Antibody substitutions against 3-dehydroquinate dehydratase

The target is a bacterial 3-dehydroquinate dehydratase.

Target sequence: MRILVINGPNLNLLGTREIGIYGKQTIQELEKYIKDWIKCKNVELRFYQFNSEGEIIDCIQSNANWADGIIINPAGYSNTSIAIYDCIKGIDIPTIEVHLSNVFSREEFRKKLVIAGACIGVISGFGFNSYILALEHLITKLR

Starting antibody Fv, numbered sequentially along each chain: VH: EVTLKESGPALVKPTQTLTLTCTFSGFANPFEWLDSGWIRQPPGKALEWLANISDEDKKYYNPSLKNRLTISKDTSKNQVVLTMTNMDPVDTATYYCARIRKLAFIVWGQGTMVTVSS VL: DIQMTQSPSSLSASVGDRVTITCLASEDIDKKLAWYQQKPGKAPKLLIYAAHILKSGVPSRFSGSGSGTDYTLTISSLQPEDFATYYCQQHYTYPLTFGGGTKVEIK

This is the structural model for those sequences.
């Protein structure tokens, strides 16, 4: 089973900024956390982070032959990107949107999830476990 | 949305070579991200797979059609080309091009009818 | 080569009927089974892949199931627009092979 994990803008700075919101763990620790959890589960992983909308779209498209499922943390693009919405809708690969924090307990502008309608679900507020919950669902769905 | 359109002759004489072109439009560079292939359907009959070409230019052919098939792509024109040699009246069919993901045909062209007769 | 045997070859049904179509593979295809709908004079349209996953935009009255060699397509409540020919296709290995088709006709 092949799963593509994509992380949006500024997630490369995880663990160095806004420690009170996101904690001290890094994007590299997130990748290791996921890789450790999928051990012995027959899952192949591709894990990326990009700061631009175009890079995210290109990554989804270039992996469309490889991926069975997608987990996307679009970060700030979750509130604005019609282009990512259209990309996910068009490739027809089961996609789950995830967020580390609870977006509904933060600024009002974070509550508008533009991309979510193209996804099969949204998981928000469980830190690294948001990704694990998404993986559990995709493994069950795609079995 | 990606769209596909087949083009080529509607009539071919026996023994001639058929050349069909599939033109892709839609997403920027959709041609480079997914596999492409050709399927045919004789009138009133089932679908028959002909050939695939991967995003990495690997080529796969229906072995029942021996050495009659050649598939290629032209990235500058967003086109996939099928050539079929030594046409026979039994090859009369509607020919479809398609986009492929994981060996399933996810998007189909409208099809082009090719008649092989004297 | 993997042979796909589809049954029945045709059936007649009324609007609202539950319709089931069967596809049998000559060997285990690990759920790599697709279903297509084709209306007269039109290209085929993908409904289901990986035995049970609906393509985006396909009505929820369509469902697929099966494993190993035995697969089914179910239409839970047949609608007027569902009268068509249905094909299965294994997408497990080359050469890619289709079933013979099932024509669903109005009764």
């Amino acid at each position: 089973m092949r799963i593509l994990v994509i992380n949006g803008p500024n997630l490369n700075l995880l663990g160095t900024r806004e420690i009170g919101i996101y904690g001290k763990q890094t994007i590299q620790e997130l990748e290791k956390y996921i890789k450790d959890w999928i051990k012995c589960k027959n899952v192949e992983l591709r894990f990326y982070q990009f700061n631009s909308e175009g890079e995210i779209i290109d990554c989804i498209q270039s992996n469309a032959n490889w991926a069975d499922g997608i987990i996307i943390n679009p970060a700030g693009y979750s509130n604005t990107s019609i282009a990512i919405y259209d990309c996910i809708k068009g490739i027809d690969i089961p996609t789950i949107e995830v967020h580390l924090s609870n977006v509904f307990s933060r600024e009002e502008f974070r509550k508008k999830l533009v991309i979510a309608g193209a996804c099969i679900g949204v998981i928000s507020g469980f830190g690294f476990n948001s990704y694990i919950l998404a993986l559990e669902h995709l493994i069950t769905k795609l079995r | 949305e990606v769209t596909l359109k087949e083009s080529g002759p509607a009539l071919v004489k026996p023994t001639q070579t058929l050349t069909l072109t599939c033109t892709f439009s839609g997403f920027a560079n959709p041609f480079e991200w997914l596999d492409s292939g050709w399927i045919r359907q004789p009138p009133g009959k089932a679908l028959e797979w002909l050939a695939n070409i991967s995003d990495e230019d690997k080529k796969y052919y229906n072995p029942s059609l021996k050495n009659r098939l050649t598939i290629s792509k032209d990235t500058s024109k967003n086109q996939v080309v099928l050539t079929m040699t030594n046409m026979d009246p039994v090859d009369t069919a509607t020919y479809y091009c398609a986009r492929i993901r994981k060996l399933a045909f996810i998007v189909w062209g409208q099809g082009t009818m090719v008649t092989v007769s004297s | 080569d993997i042979q796909m045997t589809q049954s029945p070859s045709s059936l007649s049904a009324s609007v609202g009927d539950r319709v089931t179509i069967t596809c049998l593979a000559s060997e285990d295809i690990d759920k790599k089974l697709a279903w297509y709908q084709q209306k007269p004079g039109k290209a085929p349209k993908l409904l289901i892949y990986a035995a049970h996953i609906l393509k985006s935009g396909v009505p929820s009255r369509f469902s697929g199931s099966g494993s190993g060699t035995d697969y089914t397509l179910t239409i839970s409540s047949l609608q007027p627009e569902d009268f068509a020919t249905y094909y299965c296709q294994q997408h497990y290995t080359y050469p890619l092979t289709f079933g013979g088709g099932t024509k669903v006709e109005i009764k």

Every structure and every effect on binding described here comes from computational prediction, and none has been measured.

Problem 1. What does S to H at light-chain position 56, in CDR-L2, do to the starting design?

Solution. Predicted binding is reduced. Neither version can be placed reliably on the target, so contacts cannot explain why the larger ring fares worse than the small hydroxyl side chain. The starting sequence remains the working design.

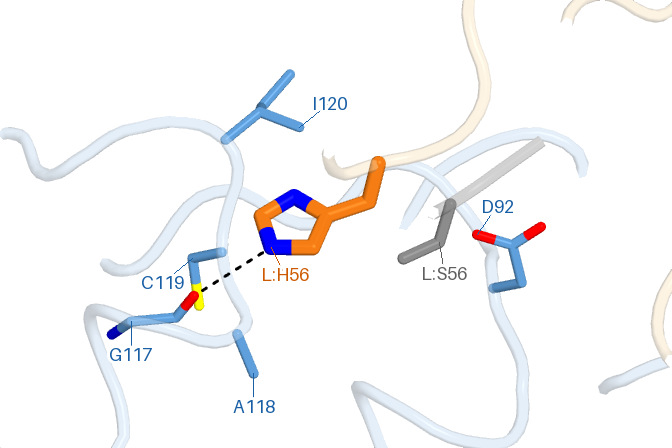
Light-chain S to H at position 56, with the old side chain gray, the new one orange, and target D92, G117, A118, C119 and I120 blue. Only one of the repeated predictions is pictured each time, with dashes for its possible hydrogen bonds; some don't hold up in repeat predictions, and the text doesn't count them.

Problem 2. What follows from E to I at heavy-chain position 32, in CDR-H1?

Solution. Predicted affinity increases, and this variant becomes the working design. The antibody now settles into a definite position, although the isoleucine itself has no consistent contact with the target. Removing a negative charge or adding a hydrophobic side chain may help, but this round cannot separate the two.

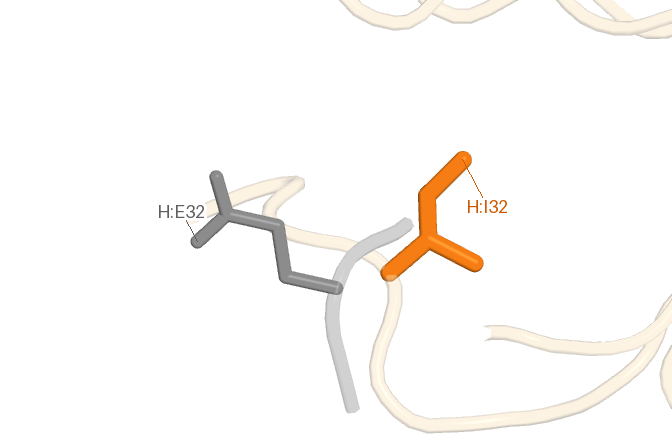
Heavy-chain E to I at position 32, with no target residue near enough to draw.

Problem 3. How does the design respond to Y to L at light-chain position 49, in the framework?

Solution. Predicted binding is greatly reduced, so tyrosine stays. It only grazes target D92 and P94, yet with leucine the complex has no reliable arrangement. Such light contact hardly explains the loss; the ring may support the neighboring loops.

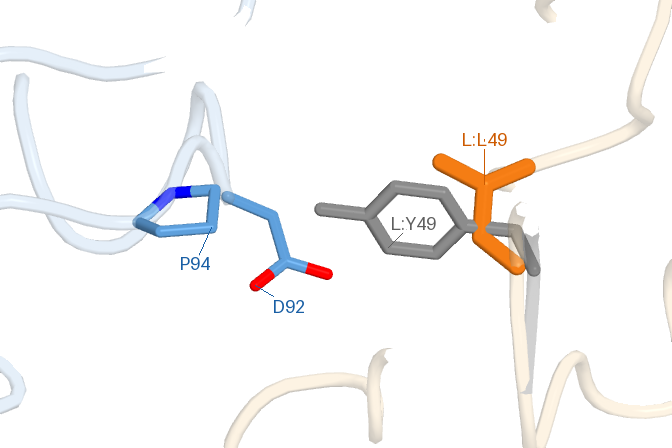
Light-chain Y to L at position 49, laid onto the earlier design's pose beside target D92 and P94.

Problem 4. What is the effect of K to H at light-chain position 55, in CDR-L2?

Solution. Predicted affinity decreases sharply, and lysine is retained. It lies just within reach of target D92, whereas the histidine variant cannot be placed with confidence. Histidine is shorter and mostly neutral, so it probably gives up an attraction to that acidic residue.

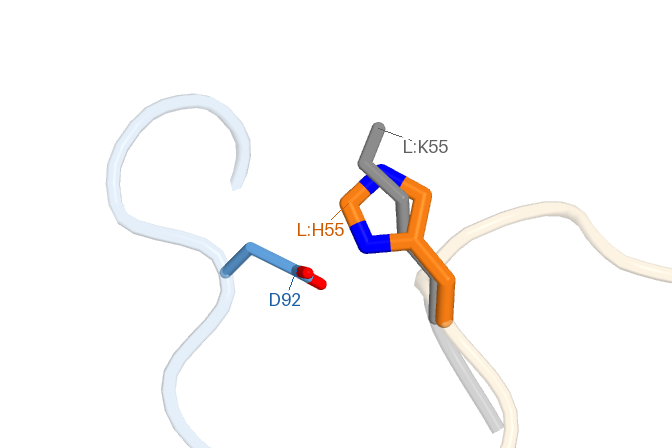
Light-chain K to H at position 55, with target D92.

Problem 5. In CDR-H3, what happens with R to N at heavy-chain position 101?

Solution. There is a large decrease in predicted affinity. Arginine hydrogen-bonds to the backbone of target D92 and rests against target I93; with asparagine, the binding mode becomes uncertain. Asparagine can also donate hydrogen bonds, but is probably too short to do both jobs. The working design keeps arginine.

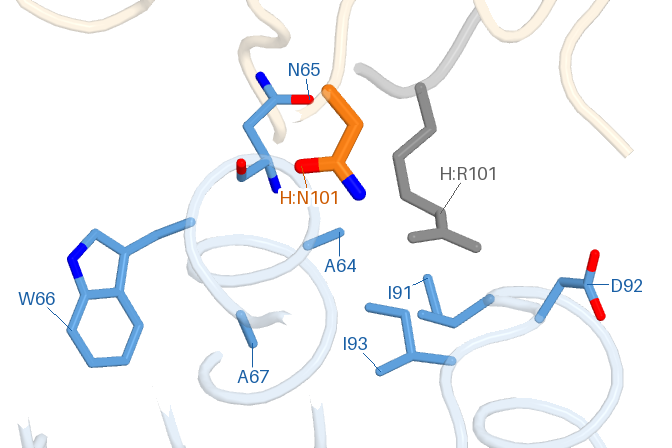
Heavy-chain R to N at position 101, among target residues including A64, A67, D92 and I93.

Problem 6. How does the framework substitution Y to I at light-chain position 49 fare?

Solution. Predicted binding is much reduced, and the substitution is dropped. Tyrosine's faint contact with target D92 and P94 gives way to an unsettled complex. Isoleucine, like leucine, is hydrophobic but lacks both the ring and the hydroxyl, suggesting that hydrophobicity alone is insufficient here.

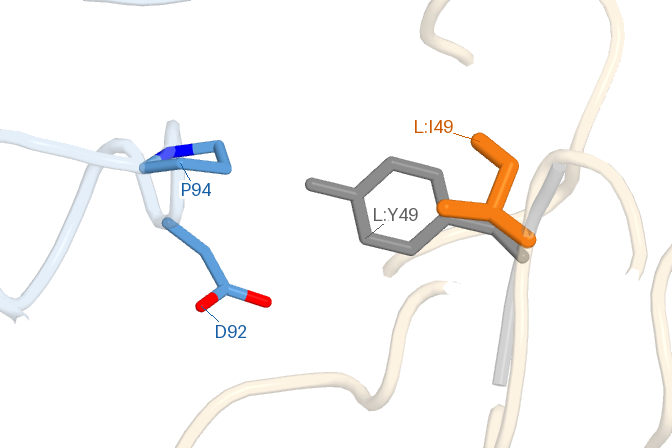
Light-chain Y to I at position 49, with target D92 and P94.

Problem 7. What does Y to F at light-chain position 49 do?

Solution. Predicted affinity decreases steeply, so tyrosine remains. Phenylalanine preserves the ring of the residue that brushes target D92 and P94, yet the antibody loses its defined placement. All three replacements lack the hydroxyl, which points to a role for that group, although no hydrogen bond from it to the target is seen.

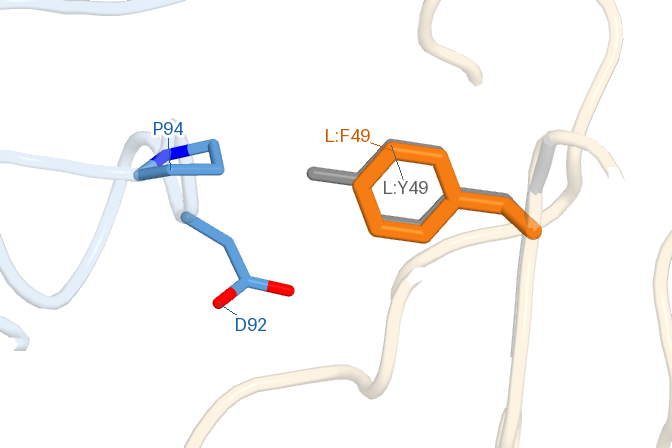
Light-chain Y to F at position 49, with target D92 and P94.

Problem 8. What comes of K to D at light-chain position 31, in CDR-L1?

Solution. Predicted binding is strongly reduced, and lysine stays. It makes only glancing contact with target R143, and the aspartate variant has no dependable pose. An acid might seem a better neighbor for arginine, so this contact does not explain the result.

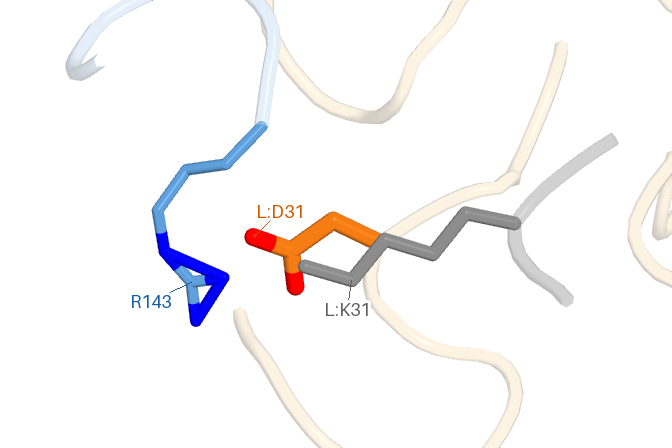
Light-chain K to D at position 31, with target R143.

Problem 9. How does R to M at heavy-chain position 101 compare with the working design?

Solution. Predicted affinity decreases by a wide margin, and arginine is kept. Methionine could in principle lie against target I93, but it cannot donate the hydrogen bond to the backbone of target D92, and no clear binding mode emerges. Together with asparagine, it suggests that this position needs both reach and a hydrogen-bond donor.

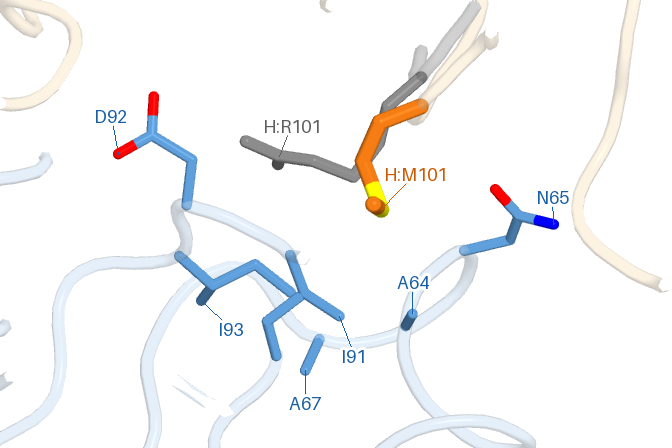
Heavy-chain R to M at position 101, with target A64, N65, A67, I91, D92 and I93.

Problem 10. In CDR-L2, what is the result of H to S at light-chain position 52?

Solution. Predicted binding is greatly reduced, so histidine remains. It hydrogen-bonds to the backbone of target K141, while the serine variant finds no reliable position. Serine is polar too, but its hydroxyl may not span the gap.

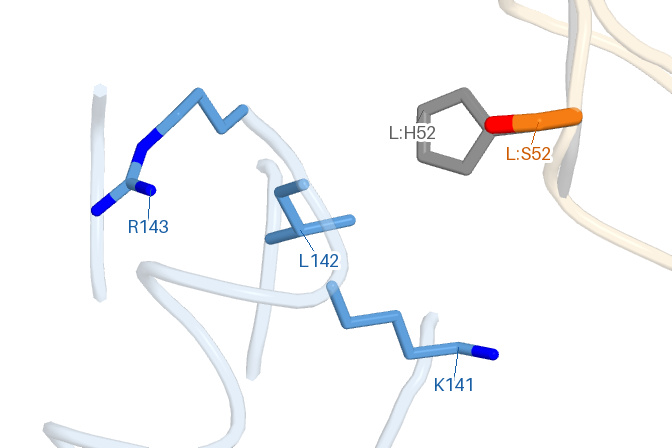
Light-chain H to S at position 52, laid onto the earlier design's pose beside target K141, L142 and R143.

Problem 11. What happens with I to L at light-chain position 53, also in CDR-L2?

Solution. Predicted binding is improved, and leucine joins the working design. Isoleucine sits against target L142, whereas leucine meets both target K141 and L142. The two side chains are equal in size, so moving the branch farther from the backbone probably gives a better fit to this helical surface.

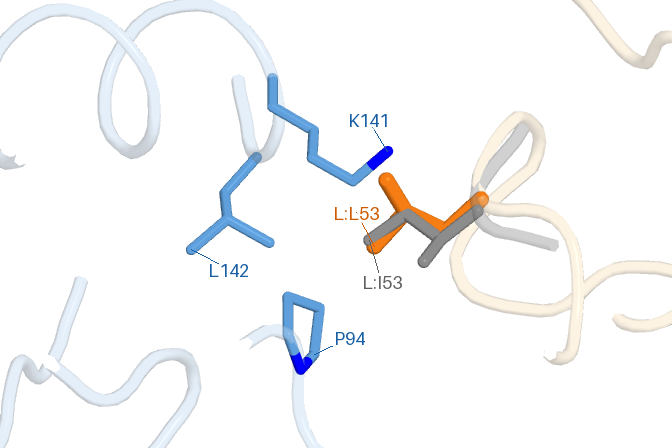
Light-chain I to L at position 53, with target P94, K141 and L142.

Problem 12. What does E to D at heavy-chain position 56, in CDR-H2, do?

Solution. Predicted binding is essentially unchanged, and glutamate is retained. Neither acid engages the target consistently, which may be why shortening the side chain matters little. Elsewhere, heavy-chain L34 loses its contact with target A64, without an evident net cost.

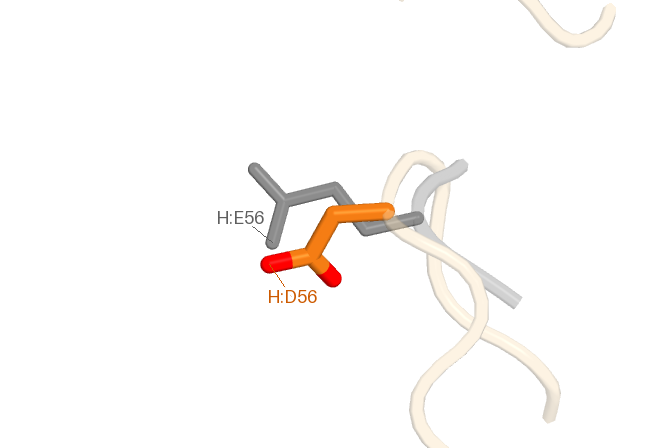
Heavy-chain E to D at position 56, with no target residue near enough to draw.

Problem 13. How does the design respond to W to G at heavy-chain position 33, in CDR-H1?

Solution. Predicted affinity increases, and glycine is carried forward. Tryptophan has no persistent target contact, but the glycine backbone hydrogen-bonds to target N65. Heavy-chain K102 also gains contact with that asparagine, lying against it and bonding to it through its own backbone. Removing the bulky ring plausibly lets both loops settle closer.

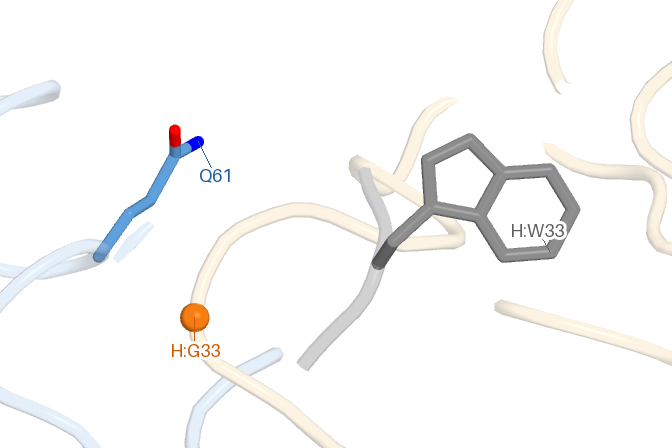
Heavy-chain W to G at position 33, with the old binder laid onto the new pose beside target Q61.

Problem 14. What follows from H to I at light-chain position 52?

Solution. Predicted binding is severely reduced, and the working design keeps histidine. By now this residue hydrogen-bonds to the backbones of target K141 and R143 and leans on target L142. With isoleucine, whose side chain cannot form such bonds, the pose becomes uncertain. Alongside serine, this suggests that polarity and reach are needed together.

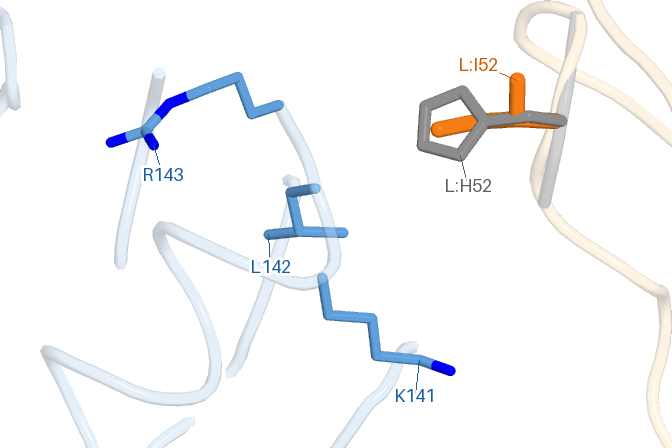
Light-chain H to I at position 52, laid onto the earlier design's pose beside target K141, L142 and R143.

Problem 15. What is the effect of S to N at heavy-chain position 36, in CDR-H1?

Solution. Predicted binding is improved, and asparagine is adopted. Neither residue holds a steady contact with the target, so direct interactions do not account for the gain. An influence on loop shape is possible.

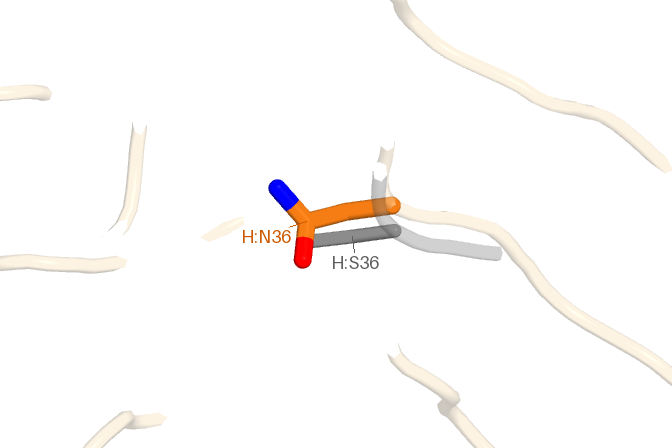
Heavy-chain S to N at position 36, with no target residue near enough to draw.

The best design overall combines heavy-chain E to I at position 32, W to G at position 33 and S to N at position 36 with light-chain I to L at position 53. Its predicted binding is greatly improved over the start, though confidence in the modelled interface is moderate.

Final sequence: VH: EVTLKESGPALVKPTQTLTLTCTFSGFANPFIGLDNGWIRQPPGKALEWLANISDEDKKYYNPSLKNRLTISKDTSKNQVVLTMTNMDPVDTATYYCARIRKLAFIVWGQGTMVTVSS VL: DIQMTQSPSSLSASVGDRVTITCLASEDIDKKLAWYQQKPGKAPKLLIYAAHLLKSGVPSRFSGSGSGTDYTLTISSLQPEDFATYYCQQHYTYPLTFGGGTKVEIK

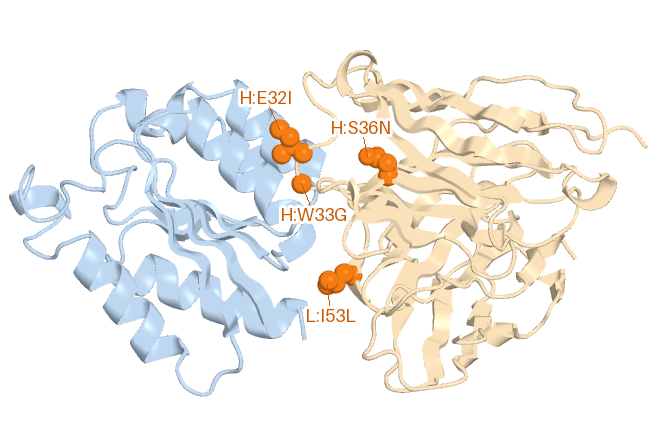
The whole final complex, with the target pale blue, the binder pale orange and the side chains that differ from the start as orange spheres.

On the heavy chain, the predictions favor a long hydrogen-bond donor at position 101, where arginine in the final complex bonds to the backbones of target A64 and A67 and lies against target A64 and I93. Beside it, heavy-chain K102 forms a salt bridge with target D68 and hydrogen bonds with target N65 and W66, despite the nearby positive charge of target R2. Hydrophobic heavy-chain I32 covers target Q61 and S62, heavy-chain L34 meets target A64, and heavy-chain D35 bonds to target N65. Glycine is preferred at heavy-chain position 33 and asparagine at 36.

On the light chain, the predictions favor histidine at position 52 to reach the backbones of target K141 and R143, leucine at 53 to fit against target K141 and L142, and lysine at 55 to pair with target D92. Light-chain S56 also hydrogen-bonds to that aspartate. The roles of heavy-chain L34, D35 and K102 rest on modelled contacts alone, since no round varies them.

The predictions argue against shortening or removing the side-chain donors that reach the target's backbone, and against restoring glutamate at heavy-chain position 32 or tryptophan at 33. They also favor keeping light-chain K31 and Y49, whose faint contacts understate the predicted cost of the replacements tried.